Interviewer: The target is a histidine phosphatase superfamily protein from unclassified archaea.

Target sequence: MSEYKITRWDINDKIPKEGILLIRHGPREGGSFPTRTTPLSEEGRFATLNFGKQWDRHKPNCIVVSPVPRCSETGKLIKKGANWEISIYESNMLGNPGPFMVDLKLFEKTIKCPNHRDLRYYLRRHIEGYDVPGMLHRDLGSRRLLSDLTYFNDRGGLTLAISHDSIIAAILASDGNNAKPWPEPLCGATIRF

Starting minibinder: MSEEKEKKLQELKQERAEILSELYKLAYEYKKKNPEAYKEVRKEISKVDKMFFKKRREILSKQ

In silico complex, binder last:
């Protein structure tokens, strides 16, 4: 088995030549808890397009996105801004439902319990390595995602992957990295094989 | 890449996803209830991943 090397990445860091660049979608419309349909904000679309325009390194061989519309749109806007002619693929391991969810009904029952604990509390517990009803343990689900991403990078070069802050934070934590703060929009991690 | 090769790769990916989804559900169920079964399911997950990686490589290396 090849060992993964996972490193926190932000928008000011150099874009890697090889491996996976795994980033959060662009800035979204406000609210403490987005739904599946919460879109990128107008400013977020502009920032995401501009991120693509400012991409001045080698292009990725492909983009793979969470099927959640704001992630899909993020991939499209980066591709448009950079003027690339590469494929965009979807993966349910990047979101909806992501690599950790195995019993959504049980998870939803857990977060609806009236106890001052909300979705963010349970996601923090998960990222810290605790068991959460309905979810795979952080480390097992992280291996699930990493294995899936390997399929999108088996020809070498760079793959750009678009996901959600809680998923990327869990990946960072699974490798002993500092997961706090959770990734800002268009920030995340690099993964080397 | 030919349309035939792409179709084979997509079919392989779907098959892998279905098998692994069931194995991950079993791992979740066994983790606390049956540690020995959990350990065996994790081994099976690795074995299945290796098998599908080999099949994918074979498809990519043909014509």
């Amino acid at each position: 088995m090849s060992e993964y090397k996972i490193t926190r990445w932000d928008i000011n860091d150099k874009i890697p030549k090889e491996g996976i660049l795994l980033i959060r979608h662009g800035p979204r419309e406000g609210g403490s808890f987005p739904t599946r349909t919460t879109p990128l904000s107008e400013e977020g679309r502009f920032a995401t397009l501009n991120f693509g325009k400012q991409w001045d390194r080698h292009k990725p061989n492909c983009i793979v996105v969470s099927p959640v519309p704001r992630c899909s749109e993020t991939g499209k806007l980066i591709k448009k801004g950079a003027n690339w002619e590469i494929s965009i693929y979807e993966s349910n391991m990047l979101g909806n439902p992501g690599p950790f969810m195995v019993d959504l009904k049980l998870f939803e029952k857990t977060i609806k319990c009236p106890n001052h604990r909300d979705l963010r509390y349970y996601l923090r517990r998960h990222i810290e390595g605790y068991d959460v009803p309905g979810m795979l343990h952080r480390d097992l689900g992280s291996r699930r995602l990493l294995s899936d991403l390997t399929y999108f990078n088996d020809r070498g070069g760079l793959t750009l992957a678009i996901s959600h802050d809680s998923i990327i934070a869990a990946i960072l934590a699974s490798d002993g990295n500092n997961a706090k703060p959770w990734p800002e929009p268009l920030c995340g991690a690099t993964i080397r094989f | 890449m030919s349309e035939e090769k792409e179709k084979k790769l997509q079919e392989l990916k779907q098959e892998r996803a279905e098998i692994l989804s069931e194995l991950y559900k079993l791992a979740y169920e066994y983790k606390k209830k049956n540690p020995e079964a959990y350990k065996e399911v994790r081994k099976e997950i690795s074995k299945v991943d290796k098998m599908f990686f080999k099949k994918r490589r074979e498809i990519l290396s043909k014509q």

All structures and binding outcomes here are computed, not measured.

What do R16I and K50L do to binding?

Designer: Binder Arg16 hydrogen-bonds to target Ser147 and Tyr151 and salt-bridges Asp148; binder Lys50 has no lasting contact. The mutations greatly impair predicted binding, and no reliable pose emerges. Losing arginine's polar network is the likelier cause.

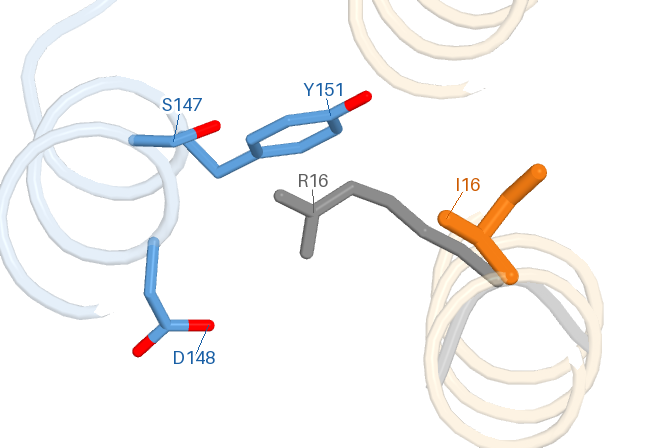
R16I overlaid on the earlier pose, with the old side chain gray, the new orange, and target Ser147, Asp148 and Tyr151 blue. Here and below, any dashes link polar atoms that lie close in one sampled model; the discussion ignores those that don't recur across predictions.

Interviewer: Would I regret ordering Y24V with K31I?

Designer: Binder Tyr24 rests against target Leu136, Leu140 and Arg144, while Lys31 pairs with target Asp131. You probably would: predicted binding gets much worse. The pose shifts, valine misses Leu140, and isoleucine loses the salt bridge, so both size and charge may matter.

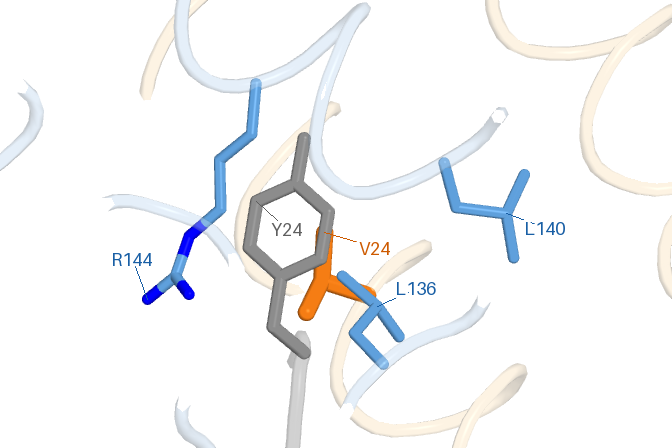
Y24V with target Leu136, Leu140 and Arg144.

Interviewer: Where does the E15L, L60M candidate land relative to the running best?

Designer: Binder Glu15 has no stable partner, and Leu60 grazes target Asp154. The prediction is about on par. Leu15 also finds no partner, and Met60 brushes target Arg155, suggesting both positions are peripheral.

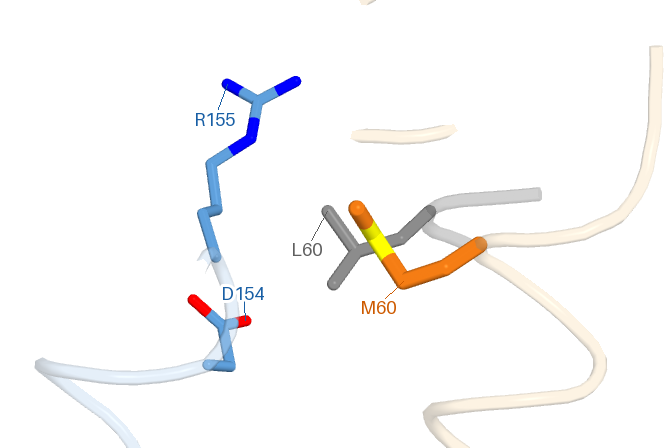
L60M with target Asp154 and Arg155.

Interviewer: Which way does binding move with K31R and R42V?

Designer: Binder Lys31 salt-bridges target Asp131, while Arg42 sits near target Arg143. Predicted binding moves upward, making this the running best. Arg31 keeps the bridge and adds packing against target His137; binder Val42 and Tyr38 meet target Leu140. Better packing and reduced repulsion could both contribute.

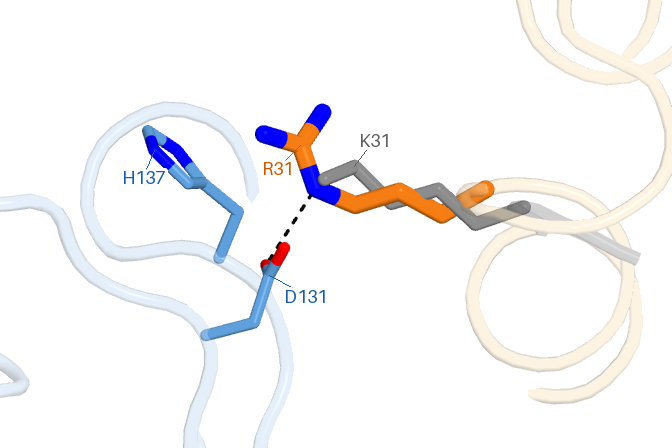
K31R with target Asp131 and His137.

Interviewer: Is Y28D with R57E a gain-of-binding candidate?

Designer: Binder Tyr28 covers target Val102, Gly134 and Met135, hydrogen-bonding to the Gly134 backbone; Arg57 skims target Asp154. No, it loses heavily in predicted binding. Asp28 instead contacts target Leu136, His137 and Leu140, while Glu57 pairs with target Arg155 but approaches negative Asp154. Placing a carboxylate against leucines may be costly.

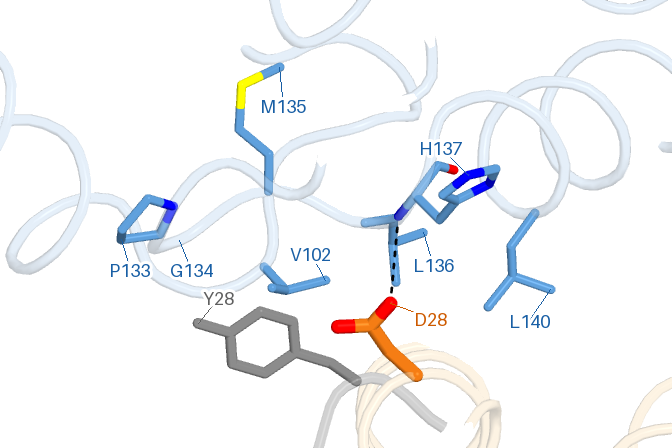
Y28D with target Val102, Gly134, Met135, Leu136, His137 and Leu140.

Interviewer: What effect do Y24R and Y38K have?

Designer: Both binder tyrosines touch target Leu140, with Tyr24 also reaching target Leu136 and Arg144. Modelled binding is severely impaired, with no dependable pose. Positive charges probably suit this greasy, arginine-bordered patch poorly.

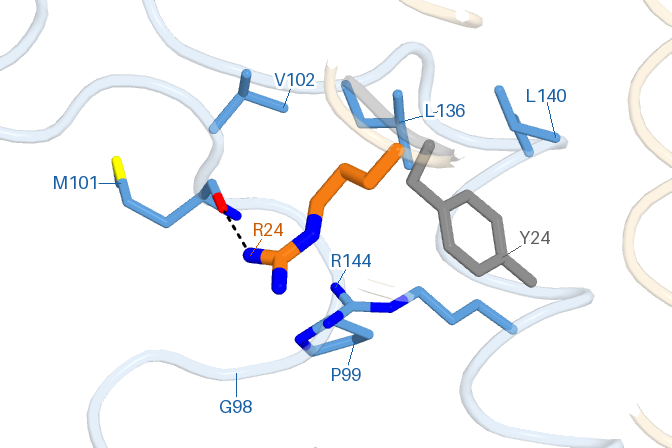
Y24R with target Val102, Leu136, Leu140 and Arg144.

Interviewer: Would I regret choosing K32E with F52G?

Designer: Binder Lys32 lies against target Asp131, and Phe52's backbone hydrogen-bonds to target Tyr151. Probably, since predicted binding worsens. Gly52 keeps that bond, but Glu32 puts negative charge beside Asp131. Repulsion, or glycine loosening the second helix, could explain it.

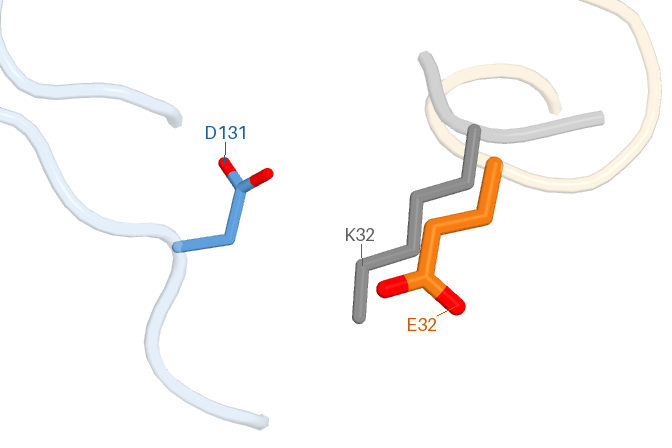
K32E with target Asp131.

Interviewer: Where does Y24R with K32E rank?

Designer: Binder Tyr24 sits on the target's Leu136 and Leu140 patch, and Lys32 against target Asp131. The prediction falls far below the running best, with no trustworthy pose. Both mutations could bring like charges together, and their effects cannot be separated here.

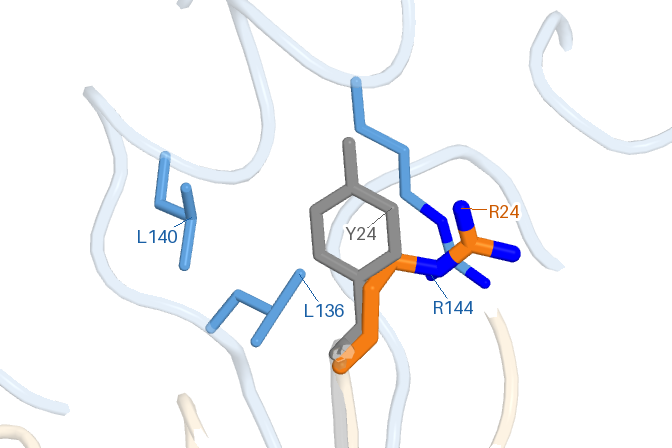
Y24R overlaid on the earlier pose, with target Leu136, Leu140 and Arg144.

Interviewer: Should K32M with R56F count as a gain?

Designer: Binder Lys32 touches target Asp131; Arg56 hydrogen-bonds to the target's Tyr151 backbone and salt-bridges Asp154. Yes, the candidate gains predicted binding and becomes the running best. Met32 only grazes Asp131, while Phe56 packs against Tyr151 and Asp154. Binder Asp49 and the Phe53 backbone gain hydrogen bonds to Tyr151, so a better fit there may outweigh the lost bridge, though either mutation could contribute.

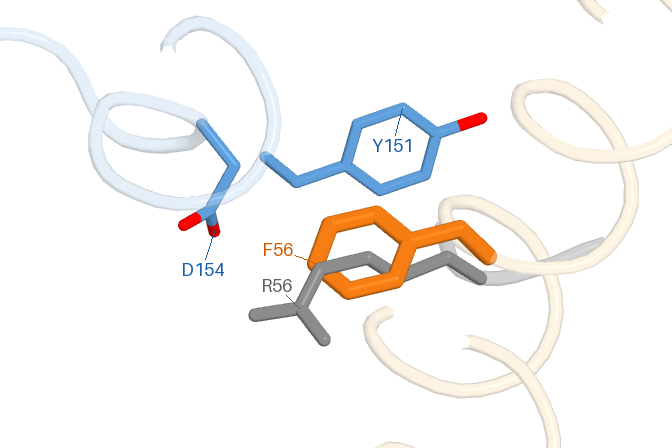
R56F with target Tyr151 and Asp154.

Interviewer: What do Y28I and F56R do?

Designer: Binder Tyr28 hydrogen-bonds to target Gly134, and Phe56 leans on target Tyr151 and Asp154. Together they sharply impair predicted binding. Ile28 retains some packing but loses the hydrogen bond. Arg56 regains its salt bridge, yet the two recently gained Tyr151 bonds vanish, as does binder Arg16's bridge to target Asp148. Both regions probably suffer.

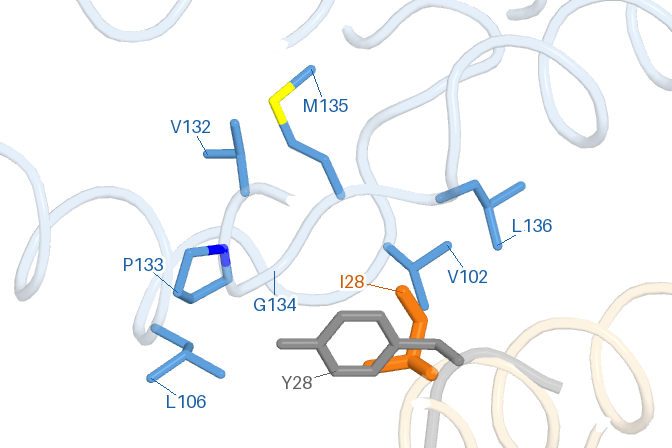
Y28I with target Val102, Gly134, Met135 and Leu136.

Interviewer: Is D49N with F52L an order I'd regret?

Designer: Binder Asp49 hydrogen-bonds to target Ser147 and Tyr151; binder Phe52 just brushes the latter. Probably, as expected binding drops. Leu52 stays marginal, and Asn49 keeps only the Ser147 bond. A carboxylate may serve the two hydroxyls better than an amide.

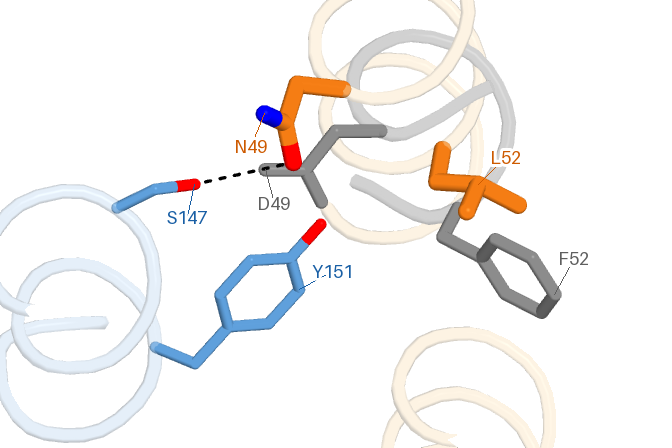
D49N and F52L with target Ser147 and Tyr151.

Interviewer: Where does Y28F with Y38R land?

Designer: Binder Tyr28 bonds to the target's Gly134 backbone, and Tyr38 touches target Leu140. The candidate is predicted far below the running best, and its pose is uncertain. The missing hydroxyl or the new charge near Leu140 could be responsible.

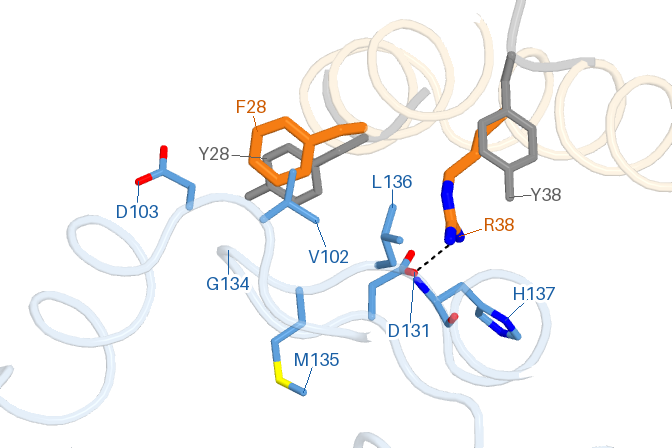
Y28F and Y38R with target Val102, Asp131, Gly134, Met135 and His137.

Interviewer: In which direction do S46E and D49N take binding?

Designer: Binder Ser46 has no consistent contact, while Asp49 links target Ser147 and Tyr151. Predicted binding goes downward. Glu46 salt-bridges target Arg143, but Asn49 makes neither hydrogen bond, and binder Arg16 loses its bond to Ser147. That again suggests aspartate matters.

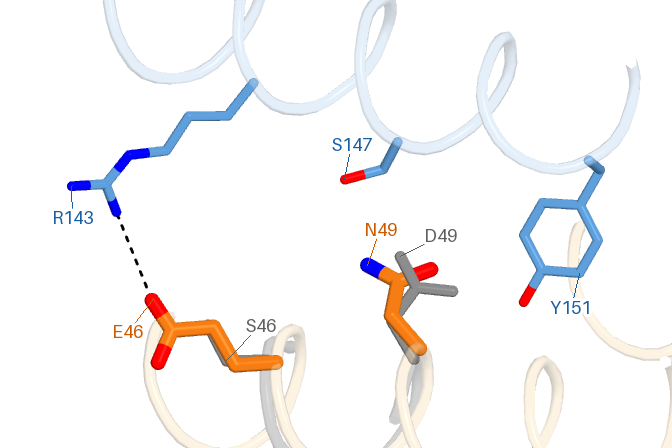
D49N and S46E with target Arg143, Ser147 and Tyr151.

Interviewer: Does R31Q with F53Q qualify as a gain?

Designer: Binder Arg31 contacts target Asp131 and His137, and Phe53 contacts target Tyr151. No, the prediction is roughly neutral, so the running best stands. Gln31 hydrogen-bonds to Asp131 and the target's Met135 and His137 backbone, perhaps offsetting the lost salt bridge. Gln53 preserves both packing and the backbone bond.

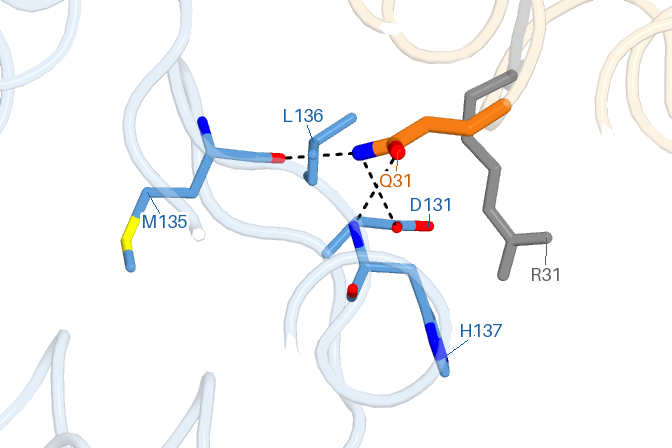
R31Q with target Asp131, Met135, Leu136 and His137.

Interviewer: How do Y24R and F56S affect binding?

Designer: Binder Tyr24 covers target Leu136, Leu140 and Arg144; Phe56 meets target Tyr151 and Asp154. Computed binding is greatly impaired, and no convincing pose forms. Removing rings from two separate patches probably sacrifices too much packing.

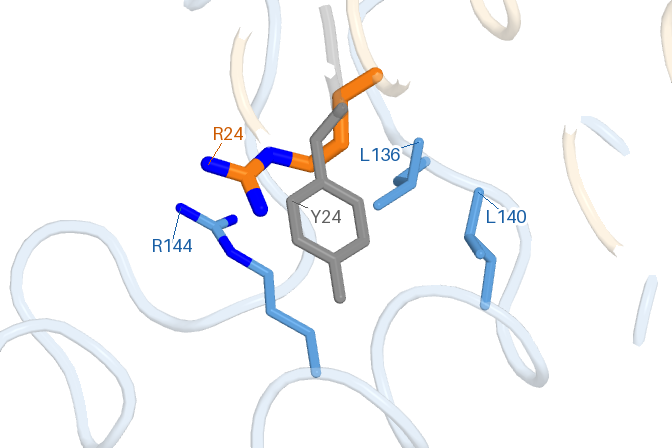
Y24R with target Leu136, Leu140 and Arg144.

Interviewer: Would I regret S46E with L60K?

Designer: Binder Ser46 lacks a regular partner, and Leu60 now rests on target Asp154. Not really: predicted binding is about unchanged, and neither mutation is kept. Glu46 finds no lasting contact this time. Lys60 pairs with Asp154 but nears target Arg155, so attraction and repulsion may cancel.

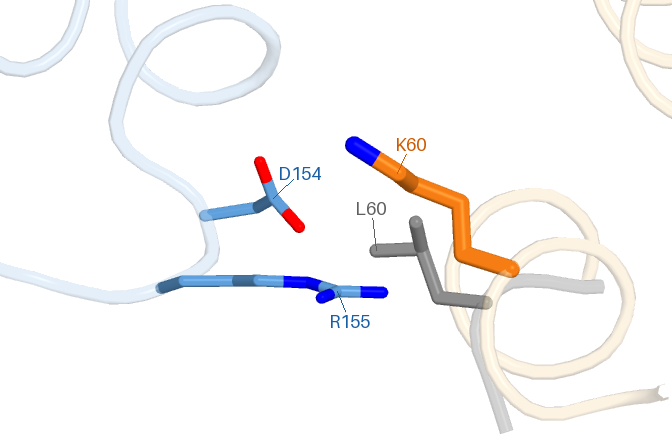
L60K with target Asp154 and Arg155.

Interviewer: Which design is best overall?

Designer: The one carrying K31R, K32M, R42V and R56F. Its predicted binding is far better than the starting design's, and its interface is modelled with confidence.

Final sequence: MSEEKEKKLQELKQERAEILSELYKLAYEYRMKNPEAYKEVVKEISKVDKMFFKKFREILSKQ

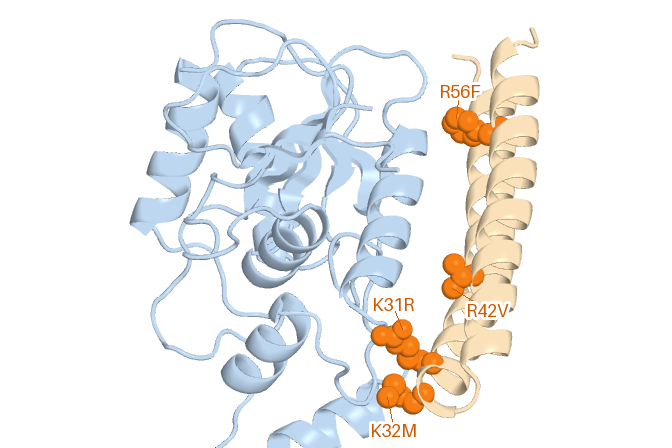
The final complex, with the target pale blue, the binder pale orange and side chains differing from the start as orange spheres.

Interviewer: What does this target want from a binder?

Designer: Mutations come in pairs here, so individual preferences are inferences. On the binder's first helix, the predictions favor Arg16 for target Ser147, Asp148 and Tyr151, Tyr24 for the target's leucine patch, and Tyr28 for packing and hydrogen bonding around target Gly134. Position 31 suits a long polar side chain, arginine or glutamine, that reaches target Asp131.

On the second helix, they favor uncharged packing from Tyr38 and Val42 against target Leu140, with Asp49's carboxylate and Phe56's ring engaging target Tyr151. Binder positions 15, 46, 53 and 60 appear more tolerant.

The predictions argue against shrinking or charging the binder's interface tyrosines, removing the charges of Arg16 or Asp49, and placing like charges beside target Asp131 or Arg143.